Biochemist: The target is an ABM domain-containing protein, with this sequence: MSKTLFAQFTAREGAQDEVARLLRDYAARVREENGNLLFDVYTKASQPRSYWIFEVYEDEAAFQRHLKAPHGGPFNAALGPLIEEHASRLTFLDPVDLTSLAPMA

The starting binder is a nanobody: EVQLVESGGGVVQPGGSLRLSCAASGFTFSKAAMYWYRQAAGIERELIASITSDGSTRYADSVKGRFTISRDNSENTMYLQMNSLRAEDTGLYYCVKFEELNIGGILFIVDDHWGQGTLVTVSS

Folding the sequences together gives this model.
């Protein structure tokens, strides 16, 4: 089963460009991981310091490899001082299989 | 079941002070980081302050120097002392707890639990 999540954090005022540079470099590394299917970076249209990252991994094993990858620690250490939160927020999602629903008739 | 109940909201003049409380139950309060969010009309919810289990604090730039978050682990209660209040501080204030996930020494927060909110109105 695929592993799907959003990651969220808020860049401190004046830190948006440095956060974007960190994310550019990190996203390149994550996208090279075996089993990463998606790593797309957004900001909220109404709140440009609010970062949302949509991530999809092929399966749990791929997600575990991502968690153990050597580039995660340095990224999170560099990110920490630049954001308002104590930690990045992760929201795990389950896919809905719309093709398995009972027919109307 | 995680329950968070905010209190202490009210109407104050600009420059005034309020102290908000959040009574928590359904989890080990002394081991959880706790958060205050606010929502002004027509604006999305905003993280304004947080406090770790060991008492480390962070503040949004908009409230730094005016607001103080604190906790009393013996009473399972978090507080927000709000000083030098301004009209733009008007909004609904929420106590929030996230589930935590530690991966290789890196802390992440997951799944949120929210109180009902307490209304703060700053008007002359």
């Amino acid at each position: 089963m695929s592993k799907t999540l959003f990651a969220q954090f808020t860049a401190r005022e004046g830190a948006q460009d440095e956060v974007a540079r960190l994310l550019r470099d990190y996203a390149a590394r994550v996208r090279e991981e075996n089993g990463n299917l998606l790593f797309d970076v957004y900001t909220k249209a109404s709140q440009p310091r609010s970062y949302w990252i949509f991530e999809v991994y092929e399966d749990e094993a791929a997600f575990q490899r991502h968690l153990k990858a050597p580039h995660g620690g340095p990224f999170n250490a560099a990110l920490g001082p630049l954001i308002e939160e104590h930690a990045s927020r992760l929201t795990f999602l389950d896919p809905v299989d719309l093709t398995s629903l009972a027919p109307m008739a | 079941e995680v329950q968070l109940v905010e209190s202490g909201g009210g109407v104050v003049q600009p420059g005034g002070s309020l102290r908000l409380s959040c009574a928590a139950s359904g989890f080990t309060f002394s081991k959880a980081a706790m958060y205050w969010y606010r929502q002004a009309a027509g604006i999305e919810r905003e993280l304004i302050a947080s406090i770790t289990s060991d008492g480390s604090t962070r503040y949004a730039d908009s409230v730094k120097g005016r607001f103080t978050i604190s906790r009393d682990n013996s009473e399972n209660t978090m507080y927000l002392q709000m000083n030098s209040l301004r009209a733009e501080d008007t909004g609904l204030y929420y106590c929030v707890k996230f589930e935590e996930l530690n991966i290789g020494g890196i802390l992440f927060i997951v799944d949120d639990h929210w109180g009902q909110g307490t209304l703060v109105t700053v008007s002359s």

Nothing here is measured; all structures and effects on binding are computed predictions.

For the first trial, how would you characterise the effect of T57S on binding?

Structural biologist: Neutral: predicted binding is unaltered. The binder's Thr57, numbered sequentially along the chain, lies in CDR2 and only grazes target His86. Serine makes no lasting contact, so the missing methyl group seems to matter little. The parent sequence keeps threonine.

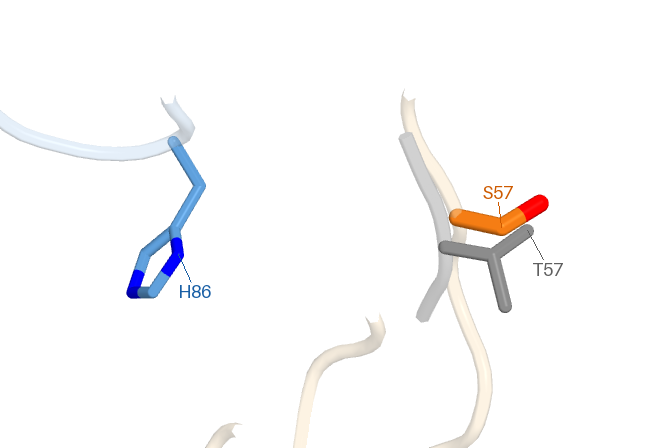
T57S beside target His86, with the old side chain in gray, the new one in orange and target residues in blue. Dashes in these pictures mark polar contacts in a single prediction; the text follows the consensus of the predictions, so the two can differ.

Biochemist: Tell me whether V110Y with D111S binds better or worse than the parent sequence.

Structural biologist: Neither; modelled binding looks about equal. In CDR3, Tyr110 rests against target Leu90 and Phe92, which valine only brushes. Ser111 lightly touches target Leu90, whereas aspartate has no regular partner. The added contact brings no evident gain, and neither replacement is kept.

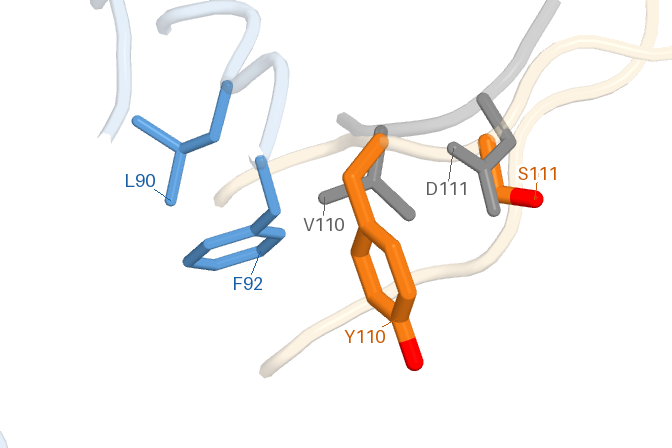
V110Y and D111S with target Leu90 and Phe92.

Biochemist: Would the R58K variant be a stronger or a weaker candidate?

Structural biologist: Stronger, the prediction suggests. Arg58 in CDR2 hydrogen-bonds to the target backbone at Gly80, Ile83 and Glu85 and lies against Glu85 and His86, but sits near the like charge of target Arg12. Lysine holds no stable contact in this model, and binder Leu107 loses its packing against target Ala87. Eased repulsion is conceivable, but lysine is positive too, so the contacts don't explain the gain. R58K joins the parent sequence.

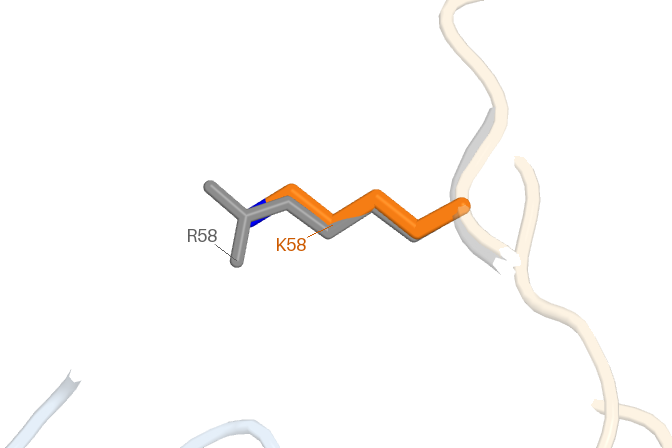
R58K, with the old binder laid onto the new pose and no target residue close enough to draw.

Biochemist: Could you check whether Y35R gives the target a stronger partner?

Structural biologist: No, a weaker one is predicted. Tyr35 in CDR1 both hydrogen-bonds to target His86 and presses against it. Arginine bonds to the backbone of target Ala87 instead, the pose shifts, and binder Phe98, Glu100 and Ile109 also lose touch with His86. The aromatic ring probably helps seat that histidine in a way a flexible, charged chain cannot. Tyrosine stays.

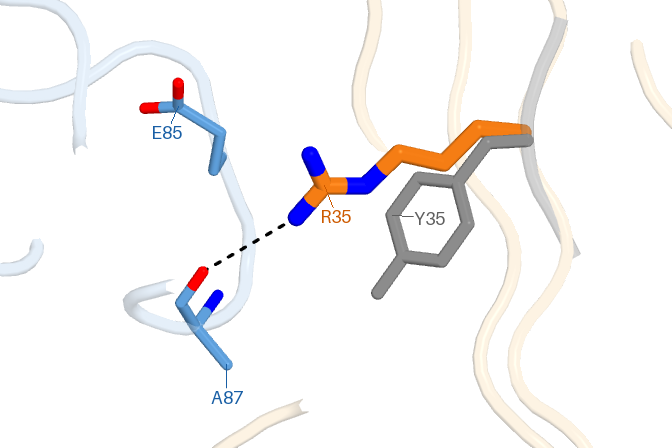
Y35R near target Glu85 and Ala87, with the old binder laid onto the new pose.

Biochemist: How would you describe the effect of V110I?

Structural biologist: Neutral, with no change in expected binding. Like valine, isoleucine at this CDR3 position only skims target Arg89, Leu90 and Phe92. An extra carbon apparently adds little at such a loose contact, and valine is retained.

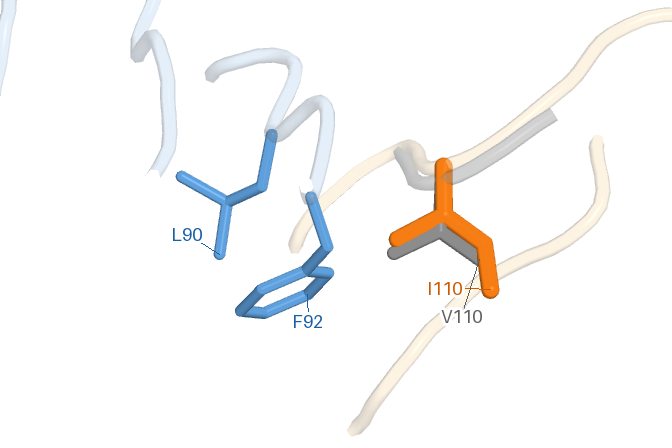
V110I with target Leu90 and Phe92.

Biochemist: Does I109F with V110M leave binding better or worse?

Structural biologist: Worse, in the model. In CDR3, Phe109 preserves isoleucine's backbone hydrogen bonds to target Ser88 and Leu90 and its packing with His86 and Ala87, but loses Arg89. Met110 reaches target Phe92. The binder shifts, so that target His86 meets its Ser50 and Thr52 in place of its Tyr35 and Phe98. The ring may be too bulky at 109, though this trial cannot separate the replacements. Both are dropped.

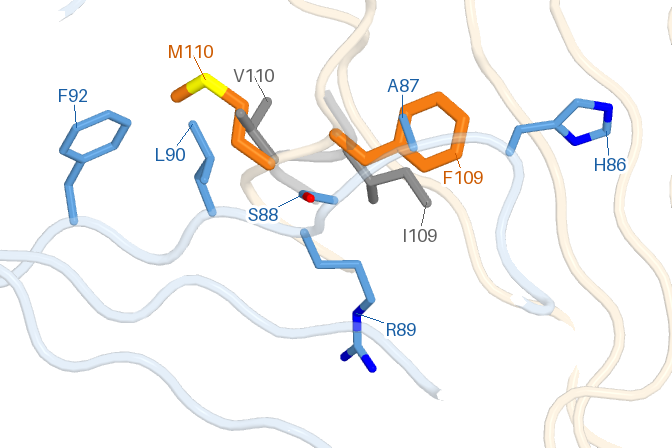
I109F and V110M with target His86 through Leu90 and Phe92.

Biochemist: Would I103L with D112N make a stronger or a weaker candidate?

Structural biologist: Neither; it is predicted to be equivalent. Both sit in CDR3. Leu103 covers target Leu67 as isoleucine does, while uncharged Asn112 gives up aspartate's salt bridge to target Arg89. Elsewhere, some contacts with target His86 disappear, and binder Lys58 gains hydrogen bonds to the backbone of target Gly80 and Ile83. Gains may offset losses, or the salt bridge may contribute little. The parent sequence stands.

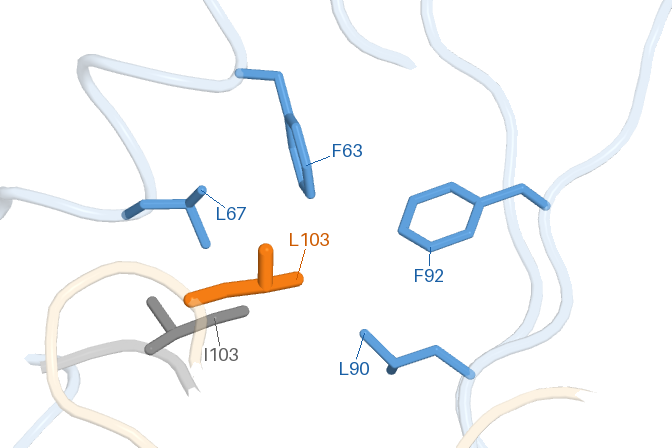
I103L among target Phe63, Leu67, Leu90 and Phe92.

Biochemist: Could you check whether L107I makes a stronger partner than the parent sequence?

Structural biologist: No, an equivalent one, as computed. Leu107 in CDR3 has only glancing contact with target Ala87 and Ser88, while isoleucine settles more closely against Ala87. Either hydrophobic shape seems acceptable, and leucine remains.

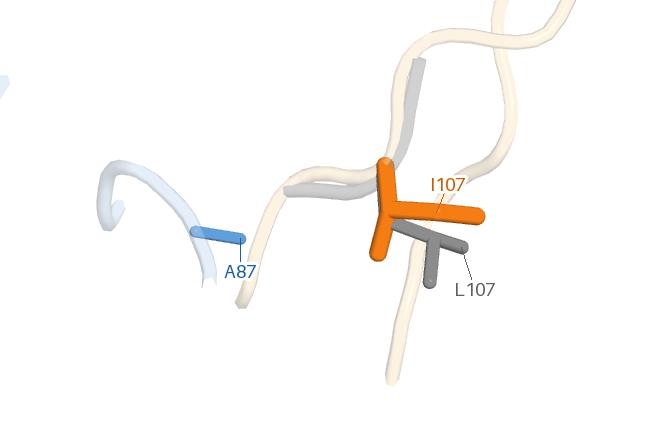
L107I beside target Ala87.

Biochemist: Characterise the effect of F98Q together with V110W.

Structural biologist: Very unfavourable: predicted binding suffers greatly. In the parent sequence's CDR3, Phe98 leans on target His86, and Val110 sits loosely by target Arg89, Leu90 and Phe92. The variant cannot be placed reliably on the target, so its contacts are unknown. Losing the ring at 98, crowding at 110, or both could be responsible. Neither is carried forward.

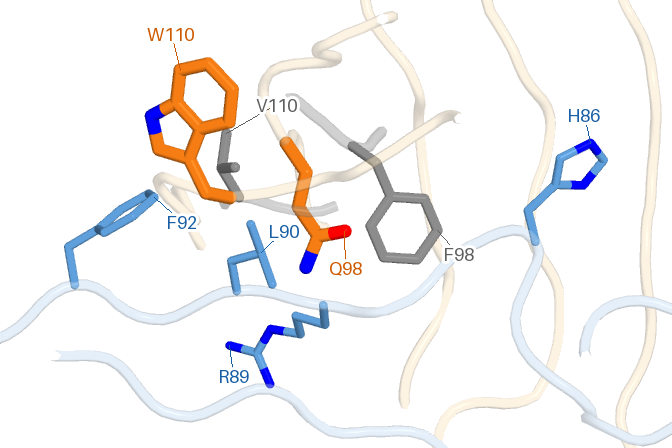
F98Q and V110W with target His86, Arg89, Leu90 and Phe92.

Biochemist: Tell me whether F108Q leaves binding better or worse.

Structural biologist: Far worse, by prediction. Phe108 in CDR3 lies across target Ser88 and Leu90, and with glutamine no trustworthy binding arrangement emerges. A polar amide is probably a poor substitute for a broad ring against that leucine. The replacement is rejected.

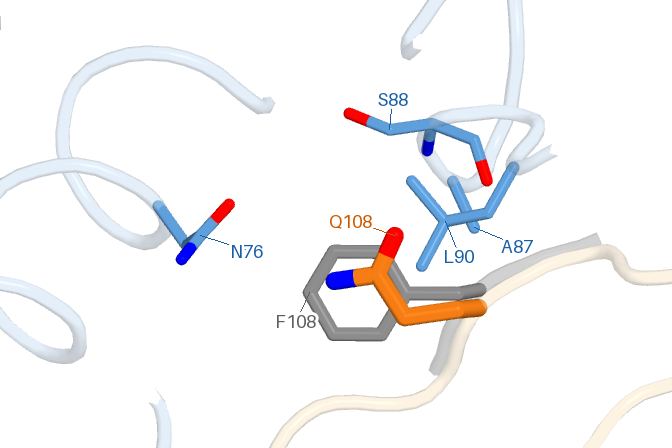
F108Q with target Asn76, Ala87, Ser88 and Leu90.

Biochemist: Would I109L be a stronger or a weaker candidate?

Structural biologist: Stronger, it seems from the model. Leucine keeps the backbone hydrogen bonds to target Ser88 and Leu90 and the packing against Ala87 and Arg89, but leaves His86. As the pose shifts, binder Tyr35 and Phe98 also stop packing against that histidine, and Tyr35 moves its hydrogen bond to the histidine's backbone. Binder Glu44 gains a hydrogen bond to target Ser46, and binder Leu47 meets target Glu84. Moving the side chain's branch outward may let the whole nanobody settle better. I109L enters the parent sequence.

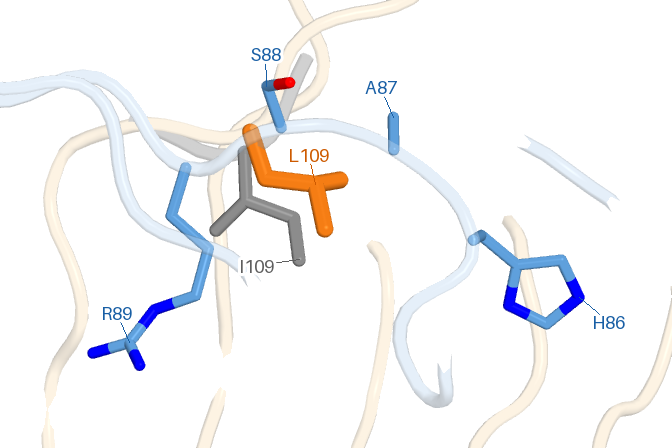
I109L with target His86, Ala87, Ser88 and Arg89.

Biochemist: Can you check whether F108V gives the target a stronger partner?

Structural biologist: No, it is expected to be weaker. Valine still touches target Leu90 but lacks phenylalanine's contact with Ser88, and binder Tyr35 loses its bond to the backbone of target His86. Hydrophobic character alone appears insufficient without the ring's reach, so valine is not adopted.

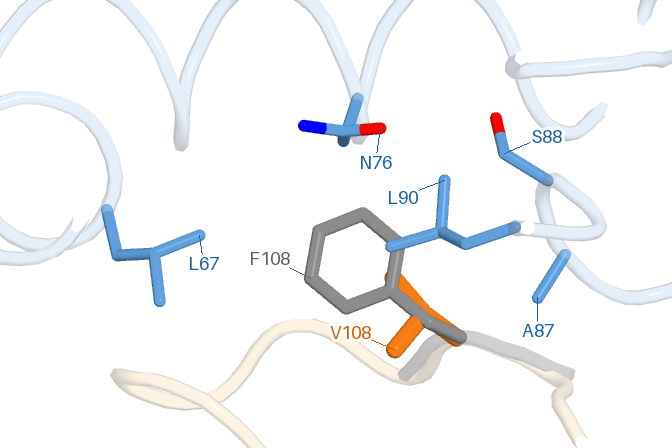
F108V with target Leu67, Asn76, Ala87, Ser88 and Leu90.

Biochemist: What is the effect of Y59Q on binding?

Structural biologist: Neutral: computed binding is about the same. This CDR2 residue hydrogen-bonds to target Arg12 through its backbone, which glutamine can do equally well. Binder Lys64 is no longer near that arginine's like charge, with no apparent benefit. Tyrosine is retained.

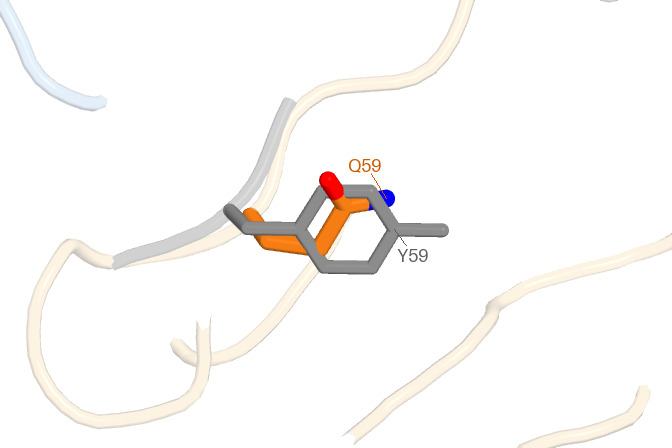
Y59Q, with no target residue near enough to draw.

Biochemist: Does L109S bind better or worse than the parent sequence?

Structural biologist: Much worse, according to the prediction. Serine retains the backbone bonds to target Ser88 and Leu90 and contact with Arg89, but loses Ala87. Hydrogen bonds also vanish from binder Tyr35 and Ser50 to target His86, and from binder Glu44 to target Ser46. Backbone pairing seems to need a hydrophobic side chain here to hold the wider interface in place. Leucine stays.

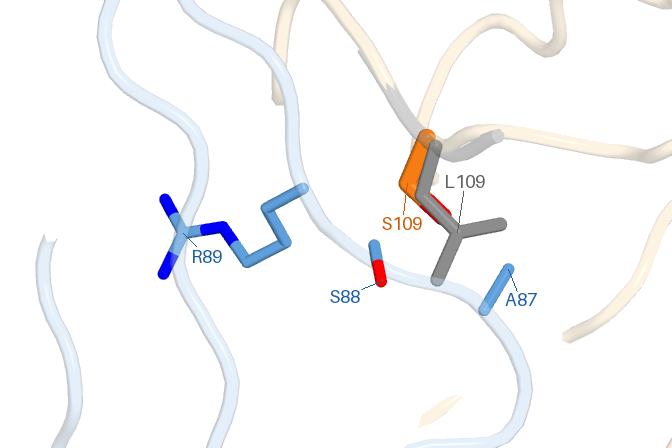
L109S with target Ala87, Ser88 and Arg89.

Biochemist: Would S50F with T52V be a stronger or a weaker candidate?

Structural biologist: Neither; it looks equivalent in the model. In CDR2, Phe50 exchanges serine's hydrogen bond to target His86 for packing against Glu85 and His86, while Val52 touches the histidine as threonine does. Binder Tyr35 and Leu107 also close against it, but binder Tyr35 and Glu44 lose hydrogen bonds. The new packing may simply balance the lost polar contacts. The parent sequence is unchanged.

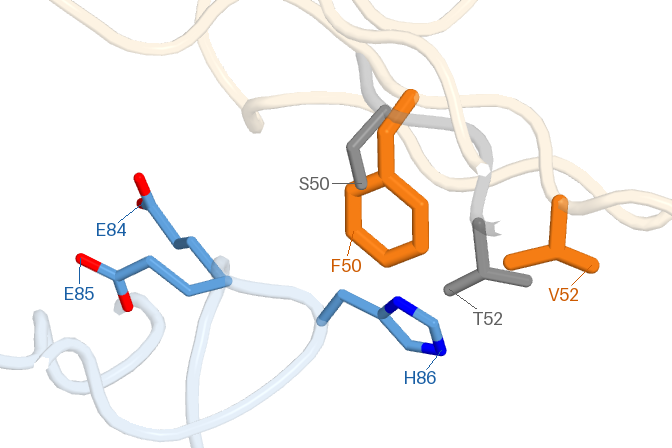
S50F and T52V with target Glu84, Glu85 and His86.

Biochemist: Could you check whether L109K makes a stronger partner?

Structural biologist: No, a far weaker one is predicted. Leucine fits against target Ala87 and Arg89 while its backbone pairs with Ser88 and Leu90; the lysine variant finds no dependable placement. Burying a positive charge beside the target's arginine is a plausible cause. Lysine is not kept.

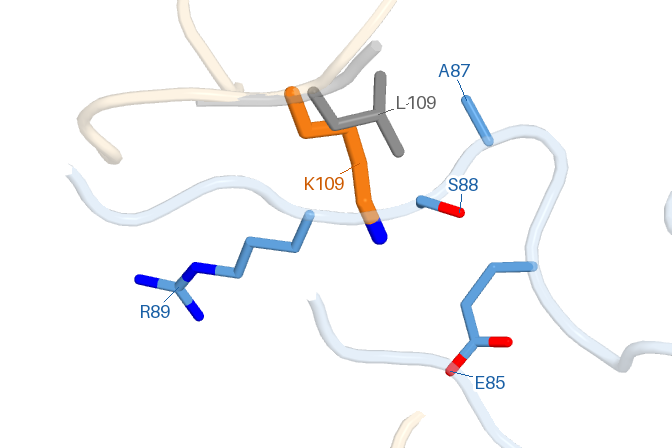
L109K with target Glu85, Ala87, Ser88 and Arg89.

Biochemist: How would you characterise T52I together with F108Y?

Structural biologist: Favourable: predicted binding improves. Ile52 in CDR2 maintains threonine's contact with target His86 using a larger, nonpolar side chain. Tyr108 in CDR3 spans target Leu67 and Leu90, where phenylalanine covers Ser88 and Leu90. Either could improve the packing, and neither is tried alone, so the credit belongs to the pair. Both are carried forward.

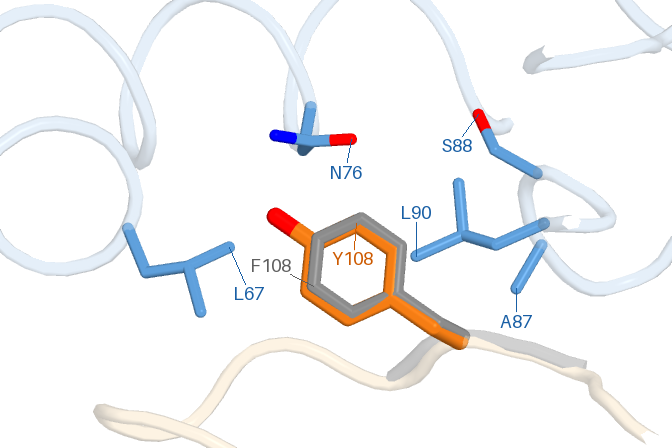
F108Y with target Leu67, Asn76, Ala87, Ser88 and Leu90.

Biochemist: Which design is best overall?

Structural biologist: The one combining T52I, R58K, F108Y and I109L. It is predicted to bind far better than the start, with a confidently modelled interface. Its sequence is: EVQLVESGGGVVQPGGSLRLSCAASGFTFSKAAMYWYRQAAGIERELIASIISDGSTKYADSVKGRFTISRDNSENTMYLQMNSLRAEDTGLYYCVKFEELNIGGILYLVDDHWGQGTLVTVSS

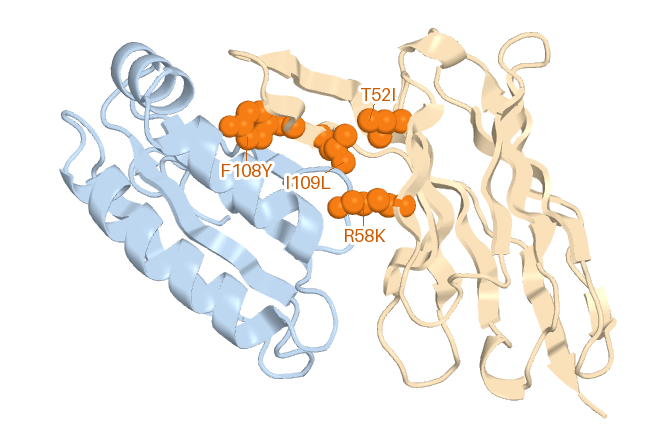
The whole final complex, with the target in pale blue, the binder in pale orange and side chains that differ from the start as orange spheres.

Biochemist: What does this target want from a binder?

Structural biologist: The predictions favour a CDR3 whose backbone at position 109 pairs with target Ser88 and Leu90. Leucine is the best side chain tried there, and neighbouring 108 prefers an aromatic ring over target Leu90. Around target His86, the favoured binder has Tyr35, Ser50 and Ile52, although positions 50 and 52 allow some variation. Lysine is preferred to arginine at binder position 58, for unclear reasons, since in the final model it makes the same contacts as the starting arginine.

Salt bridges link binder Glu44, Asp61 and Asp112 to target Lys44, Arg12 and Arg89, respectively, but no trial shows them to be essential. Binder positions 57, 59, 103, 107 and 110 tolerate some change without predicted gain. The predictions argue against serine or lysine at 109, glutamine or valine at 108 and arginine at 35, and against the pairs I109F with V110M and F98Q with V110W.